User: The target is a copper(I)-binding protein from Hyphomicrobiales, possibly just one domain of it: MMPLSRSFRSLLAAGLIAAGGSAFAQGAGPIEVGDLTISHAWTRATPPGAPSAGGYLTISNAGSESDRLVSVSAPFAKESVVHSMSMQDGVMKMRAMSEGLEIQPGESVTLEPGGNHVMFMGLRSALTEGKSVPATLTFARAGKVEISLPTARIGATQPPEASK

The starting binder is a nanobody: QVQLQESGGGLVQAGGSLRLSCAASGSDFSIRIMGWYRQAPGKQRELLASITPSGRTNYADSVKDRFTISRDNAKNTVYLQINSLKPEDTAVYYCNSRIRRYGGPAESYWGQGTQVTVSS

Predicted structure:
């Protein structure tokens, strides 16, 4: 029974390596741009041939002036837009936000499943669980920032390694 | 919904210090930007400091060198250390959270406040 303790120590060392890196990326972030902090960035895997995927993140404005997310781009999609969700006659409707998404001073705004989100359309390939994909956000005041979106499983409602 | 509860106020002589605390309920503290405000009698509430989920801070110029905001996400608590207090710092101090989730309207949550009184 004594040899198992040495094997456990080797496994613990390997576990420490795994825990040191990706365990802190509850979605990608934080990344700062101007007065904004981008946190909890993520997407989810798609079935083969899916035409679109959602993108999710939290934007916090620590400044004294509002800002606005005006556009998103990603090399894996032909087009990327911010969508709003609303209920109309008992049906959930998605609409592109042509004026962008405002973030008021002292405010956190979430983009999340069931709410406002990024829609990546015209996917050039499926999004694969466990592989991060890049996107660029453009803010009216803070400018451009590149982010990385870890890809959660199909149907996930939280970032990869959520509830860590 | 979040509930906020401030504590740590009291009577202090000029030049003194207090540490204010704001306990927050709810499961989403970690995504919230938190703020401290104050309101003196007959005046509007003014923002003193804010802190992002990641710990980035911002301060009003009037308190920048004397006040320090911090947070402990494990305890769902935000703090304001207020040093070198002056009689003009006498006010009710409020903690605040402002968030917009699920495509809904912006929601702003306030505590009941804690009184700070600075005597000369």
């Amino acid at each position: 029974m004594m040899p198992l303790s040495r094997s456990f120590r080797s496994l613990l060392a390997a576990g420490l390596i795994a825990a040191g890196g990706s365990a802190f990326a509850q979605g990608a972030g934080p990344i700062e741009v101007g007065d904004l902090t981008i946190s909890h960035a993520w997407t989810r895997a798609t079935p083969p041939g899916a035409p679109s995927a959602g993108g999710y993140l939290t934007i916090s404005n620590a400044g004294s002036e509002s800002d606005r997310l005006v556009s998103v781009s990603a090399p894996f999609a032909k087009e990327s837009v911010v969508h709003s969700m609303s209920m109309q006659d008992g049906v959930m409707k998605m609409r592109a936000m042509s004026e962008g998404l405002e973030i008021q001073p002292g405010e956190s705004v979430t983009l999340e499943p069931g709410g406002n989100h990024v829609m990546f359309m015209g996917l050039r390939s499926a999004l694969t669980e466990g592989k991060s994909v890049p996107a660029t956000l453009t803010f009216a005041r803070a400018g451009k920032v590149e982010i990385s979106l870890p890809t959660a499983r199909i149907g996930a409602t939280q970032p990869p390694e959520a509830s860590k | 919904q979040v509930q906020l509860q401030e504590s740590g106020g009291g009577l202090v002589q000029a030049g003194g210090s207090l540490r204010l605390s704001c306990a927050a309920s709810g499961s989403d503290f970690s995504i919230r930007i938190m703020g401290w405000y104050r309101q003196a009698p007959g005046k509007q509430r003014e923002l003193l400091a804010s802190i992002t989920p990641s710990g980035r801070t911002n301060y009003a110029d009037s308190v920048k060198d004397r006040f320090t905001i911090s947070r402990d996400n494990a305890k769902n608590t935000v703090y304001l250390q207020i040093n070198s207090l002056k009689p003009e710092d006498t006010a009710v101090y409020y903690c605040n959270s402002r968030i917009r989730r699920y495509g809904g309207p912006a929601e702003s949550y306030w505590g009941q406040g804690t009184q700070v009184t600075v005597s000369s």

Where does it sit?

Advisor: Its CDR3 is modelled along the target strand from E107 to E112, with R100 and R101 forming salt bridges to those glutamates. CDR1 also reaches that strand, while CDR2 lies near target P30, D35 and A62. Numbering is sequential along each chain, not an antibody scheme. Every structure and binding verdict here comes from computation, not experiment. Each design is compared with the baseline, the best one so far.

User: What's the binding outcome of S30E/R101P/Y102M?

Advisor: A large predicted reduction, with no reliable pose. In the baseline, S30 grazes target H40, R101 pairs with target E112, and Y102 hydrogen-bonds to E112 through its backbone. Proline removes both a positive charge and a backbone NH, making it a plausible culprit, but these replacements can't be judged separately.

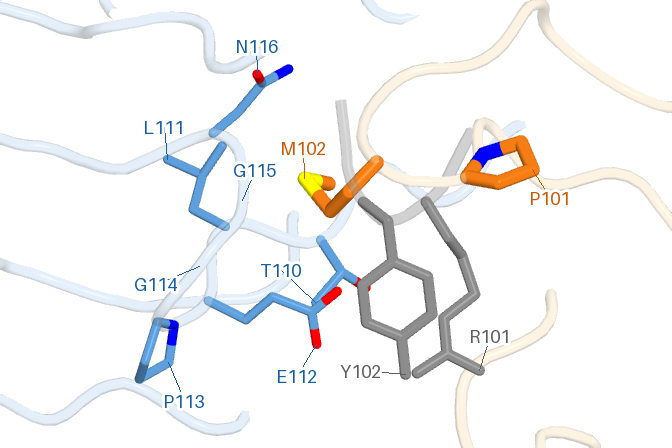
R101P and Y102M near target T110 to N116, with old side chains gray, new ones orange and target residues blue. Each close-up shows one of several predicted models, with close polar atoms joined by dashes; the discussion ignores those that don't recur across predictions.

User: Does S54Y make this nanobody a weaker binder?

Advisor: Yes, it is predicted to be weaker. The small CDR2 serine rests against target P30, whereas the tyrosine design has no dependable pose. The ring may be too bulky there.

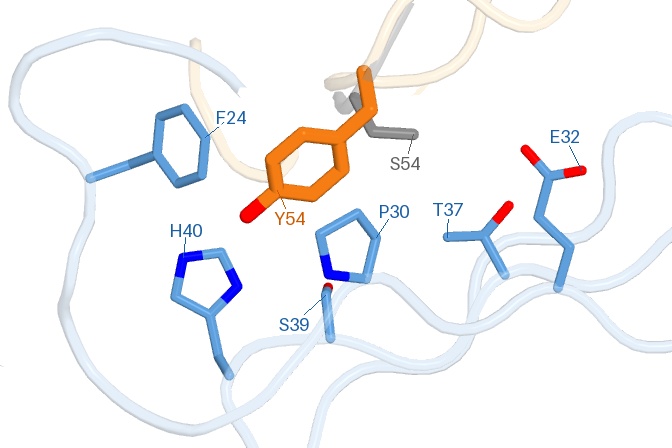
S54Y beside target P30, E32, T37 and S39.

User: Is R101K something I'd regret ordering, binding-wise?

Advisor: Probably; predicted binding gets much worse. R101 lies against target T110 and forms a salt bridge with E112, and lysine yields no trustworthy pose. Since the charge is preserved, arginine's reach or its broad hydrogen-bonding tip seems to matter.

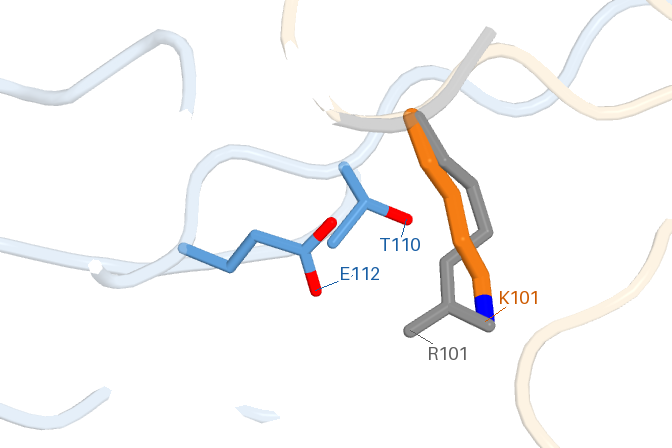
R101K with target T110 and E112.

User: What does S50M do to binding?

Advisor: It brings a predicted improvement. This CDR2 serine hardly reaches target A62, while methionine nestles against both A62 and G106, and the pose shifts. A longer, nonpolar side chain plausibly fills space beside these small residues. S50M joins the baseline.

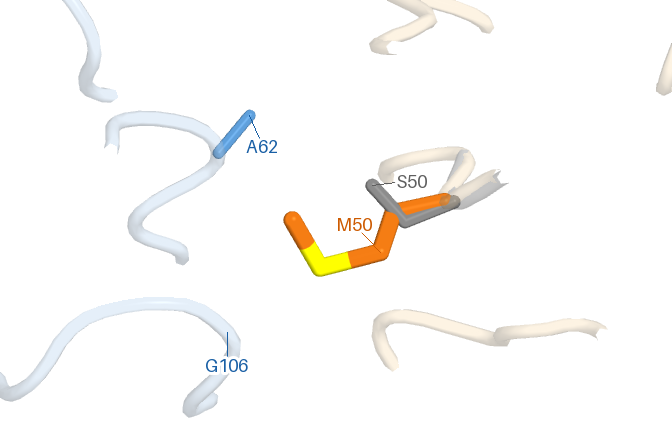
S50M near target A62 and G106, with the old binder laid onto the new pose.

User: Does T52N weaken binding?

Advisor: Yes, according to the prediction. T52 in CDR2 only brushes target T37 and A62. Asparagine gains a hydrogen bond to T37, but over in CDR3, R101 loses its snug contact with target E112. The local gain may not repay that disturbance.

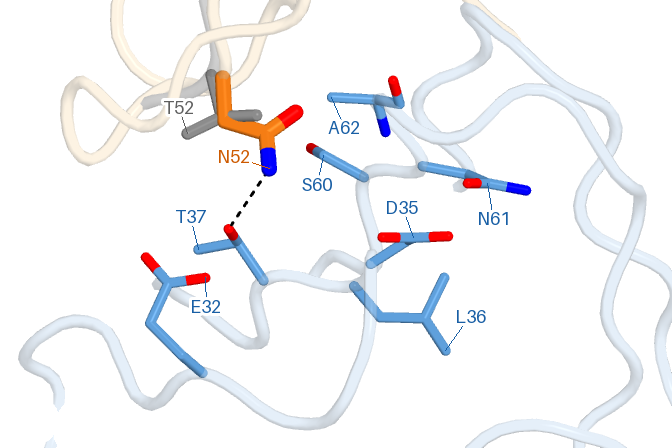
T52N among target T37, S60 and A62.

User: Would I regret ordering R32Q?

Advisor: Probably; modelled binding is far worse, and no convincing pose emerges. R32 in CDR1 makes only glancing contact with target S108, so the contacts don't explain the loss. It might support the loop's shape or supply useful charge.

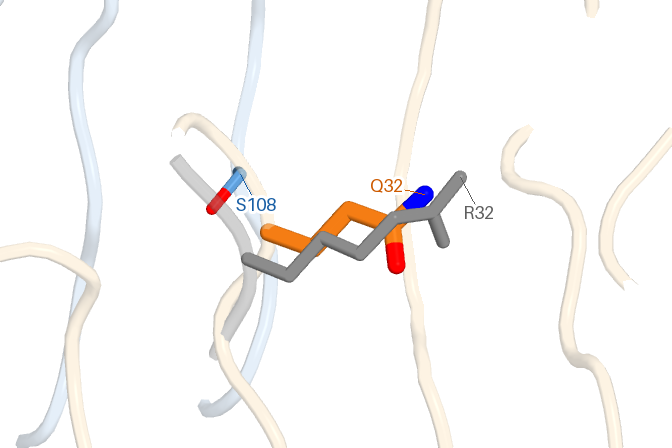
R32Q beside target S108.

User: What's the outcome of R56K/I99L/Y102R?

Advisor: A predicted improvement. In CDR2, R56 bonds to target D35 and the G34 backbone, whereas K56 forms its salt bridge with target E32. L99 keeps isoleucine's contact with target S108 and adds T110. Y102's contacts with target E112 give way to R102's hydrogen bonds with the G114 backbone and N116.

Elsewhere, binder R101 and G103 gain backbone pairing with target N116 and M85, respectively, and I31 reaches target T110, though R100 loses a hydrogen bond to T110. The wider backbone pairing may explain the gain, but no single replacement can take credit. All three enter the baseline.

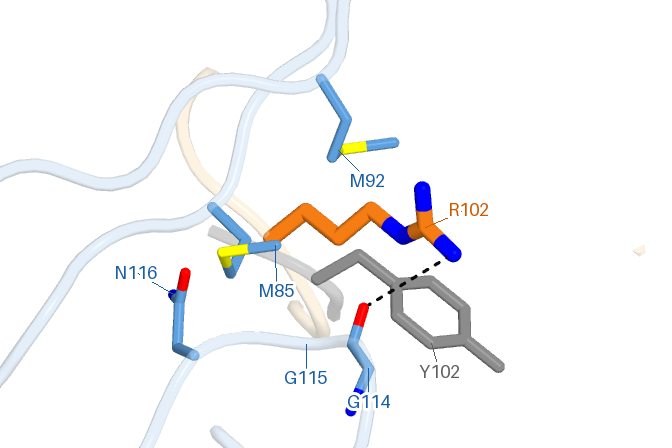
Y102R near target M85, M92, G114 and N116, with the old binder laid onto the new pose.

User: Is the nanobody a weaker binder with N58L?

Advisor: Yes, it is expected to be weaker. N58 in CDR2 touches target A62 and hydrogen-bonds to its backbone. Leucine keeps the touch but has no polar group for the bond, which likely accounts for the drop.

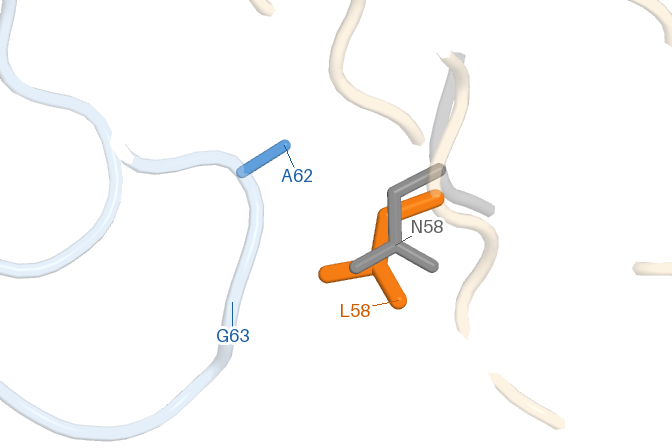
N58L with target A62 and G63.

User: Is S30A an order I'd regret?

Advisor: Not really; predicted binding is essentially unchanged. Serine and alanine both just skim target H40, suggesting the hydroxyl contributes little. Binder I31 picks up contact with target T58, without evident benefit. The baseline keeps S30.

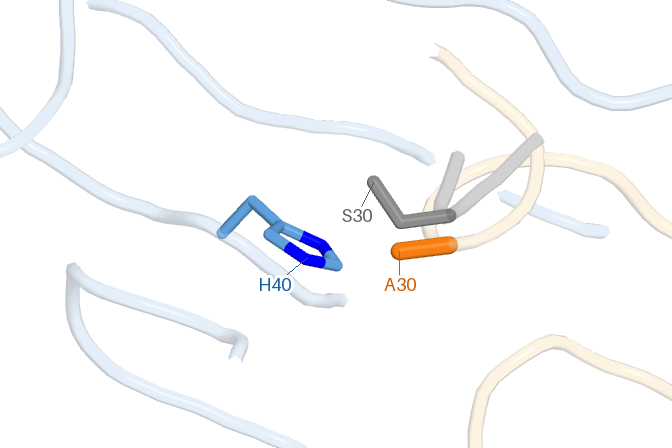
S30A beside target H40.

User: How does binding fare with S54G/R98K/R102V?

Advisor: It suffers a large predicted reduction. G54 loosens the contact with target P30. R98 hydrogen-bonds to the backbones of target P105 and S108 and lies along E107, while K98 merely grazes target G106 and S108. V102 finds hydrophobic neighbours in target M97, L101 and L111 but gives up arginine's hydrogen bonds, and backbone pairing with target M85 and N116 disappears. The nonpolar contacts apparently can't compensate, though the blame can't be divided.

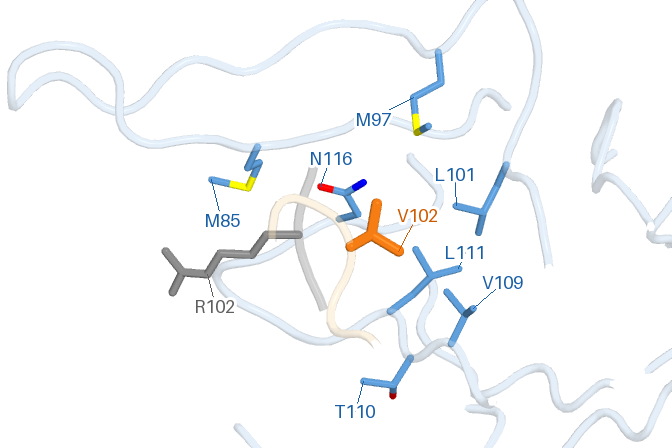
R102V among target M97, L101, L111 and N116.

User: Does I31R/K56Q/N58K make it a weaker binder?

Advisor: Yes, far weaker in the prediction, with no credible pose. The replacements put a charge where I31 fits against target H40 and T110, remove K56's salt bridge to target E32, and swap out the asparagine that bonds to target A62. Any of these could contribute.

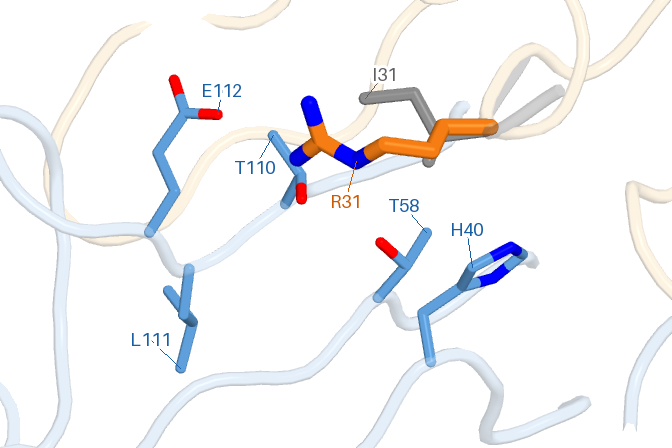
I31R near target H40, T58 and T110, with the variant laid onto the earlier design's pose.

User: Would I regret S30V/L99R/A106S?

Advisor: Probably; computed binding gets much worse. V30 still only skims target H40. R99 and S106 turn close contacts with target T110 and E107, respectively, into hydrogen bonds, and CDR2 gains bonds to target E32 and T37. However, binder I31 and R101 both lose contact with T110, and R101's backbone pairing with target N116 goes. The fit around T110 may matter more than extra polar contacts, though no replacement is isolated.

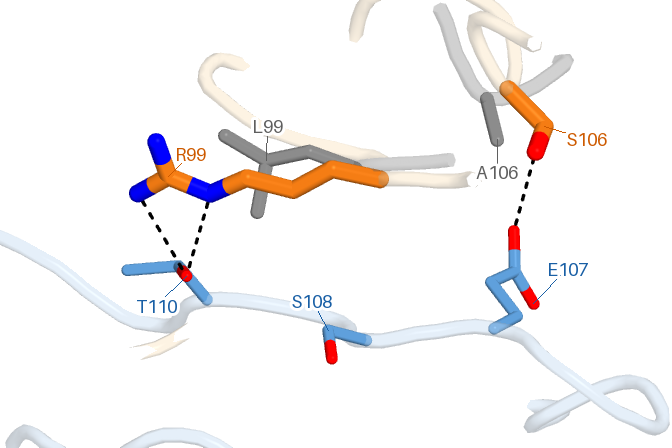
L99R and A106S along target E107, S108 and T110.

User: What's the binding outcome of S54K?

Advisor: A large predicted reduction. Lysine keeps serine's contact with target P30 and adds S39. Despite some gains elsewhere, binder L99 and R101 come away from target T110, and R101 loses its pairing with target N116. As with tyrosine, a large side chain may not fit here, in this case unsettling CDR3 from a distance.

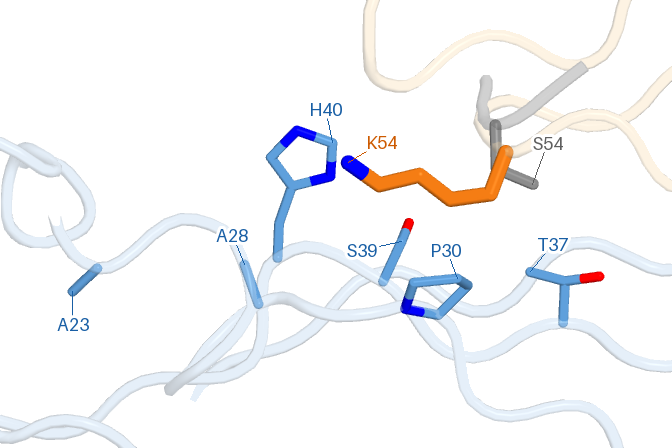
S54K near target P30, T37 and S39.

User: Does G103A make binding weaker?

Advisor: No, it is predicted to be stronger. Alanine retains glycine's backbone hydrogen bonds to target M85 and N116. Binder I31 and K56 gain contact with target T58 and D35, respectively, while R102 loses its bond to N116. These shifts don't clearly explain the gain; alanine may stiffen CDR3 in a suitable shape. G103A is added to the baseline.

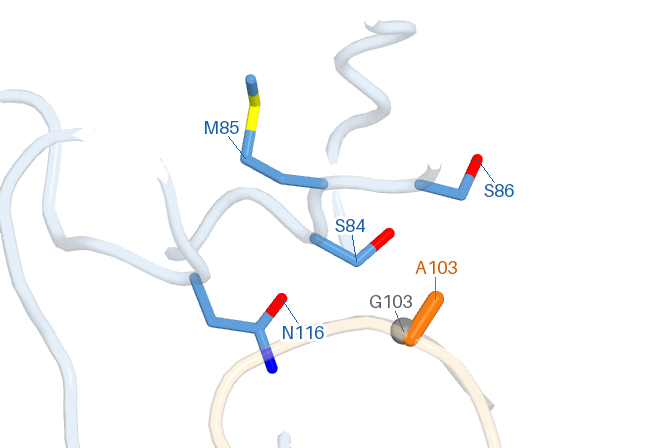
G103A beside target S84, M85, S86 and N116.

User: Is S30V/R32D/L99Y something I'd regret ordering?

Advisor: Probably; predicted binding falls sharply. V30 stays marginal at target H40. Unlike the loosely engaged arginine, D32 hydrogen-bonds to target S39, S60 and S108, but neighbouring I31 loses its hold on target H40, T58 and S108. Y99 keeps leucine's contact with S108 but not T110. CDR1 may be pulled out of place, although the cause can't be pinned on one replacement.

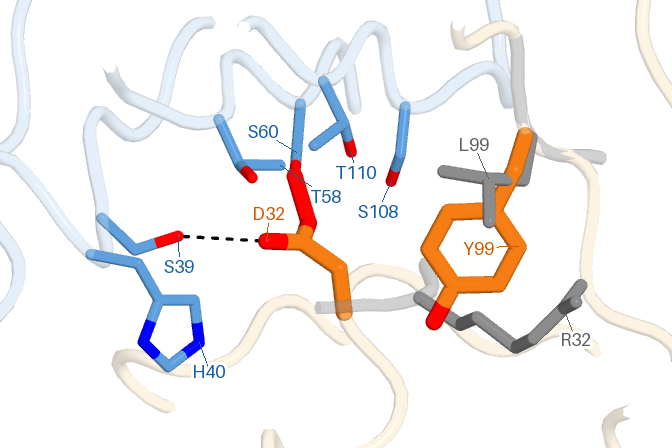
R32D and L99Y near target S39, S60, S108 and T110.

User: Which design is best overall?

Advisor: S50M/R56K/I99L/Y102R/G103A, which has a confidently modelled interface and is predicted to bind far better than the start: QVQLQESGGGLVQAGGSLRLSCAASGSDFSIRIMGWYRQAPGKQRELLAMITPSGKTNYADSVKDRFTISRDNAKNTVYLQINSLKPEDTAVYYCNSRLRRRAGPAESYWGQGTQVTVSS

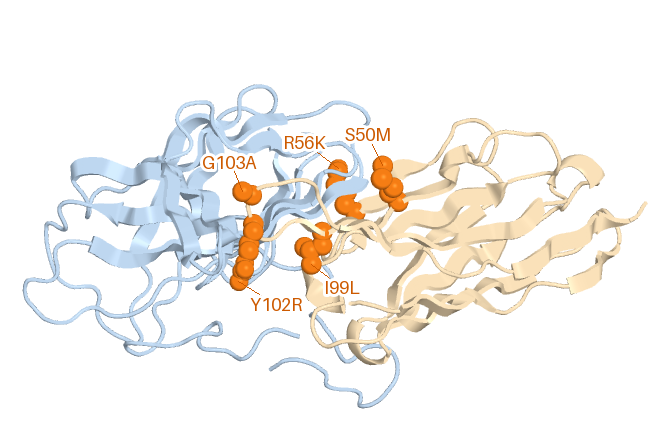
The whole final complex, with the target pale blue, the binder pale orange and side chains that differ from the start as orange spheres.

User: So what does this target want from a binder?

Advisor: The predictions favor a CDR3 whose backbone pairs with target S108, T110, N116 and M85. Binder R98 bonds to target Q104 and P105, while R100 and R101 meet target E107 and E112; at 101, even lysine is a poor substitute. Alanine is preferred to glycine at 103. Nonpolar I31, I33 and L99 cover the strand around target S108 and T110, and M50 fills in beside target A62 and G106.

In CDR2, they favor threonine over asparagine at 52, a small serine at 54, a hydrogen-bonding asparagine at 58 and a positive residue at 56 facing target E32 and D35. K56, L99 and R102 are supported only as a set. The predictions argue against bulk at 54, against replacing R32 despite its slight contact, and against gaining hydrogen bonds at the expense of the fit along target S108 to E112.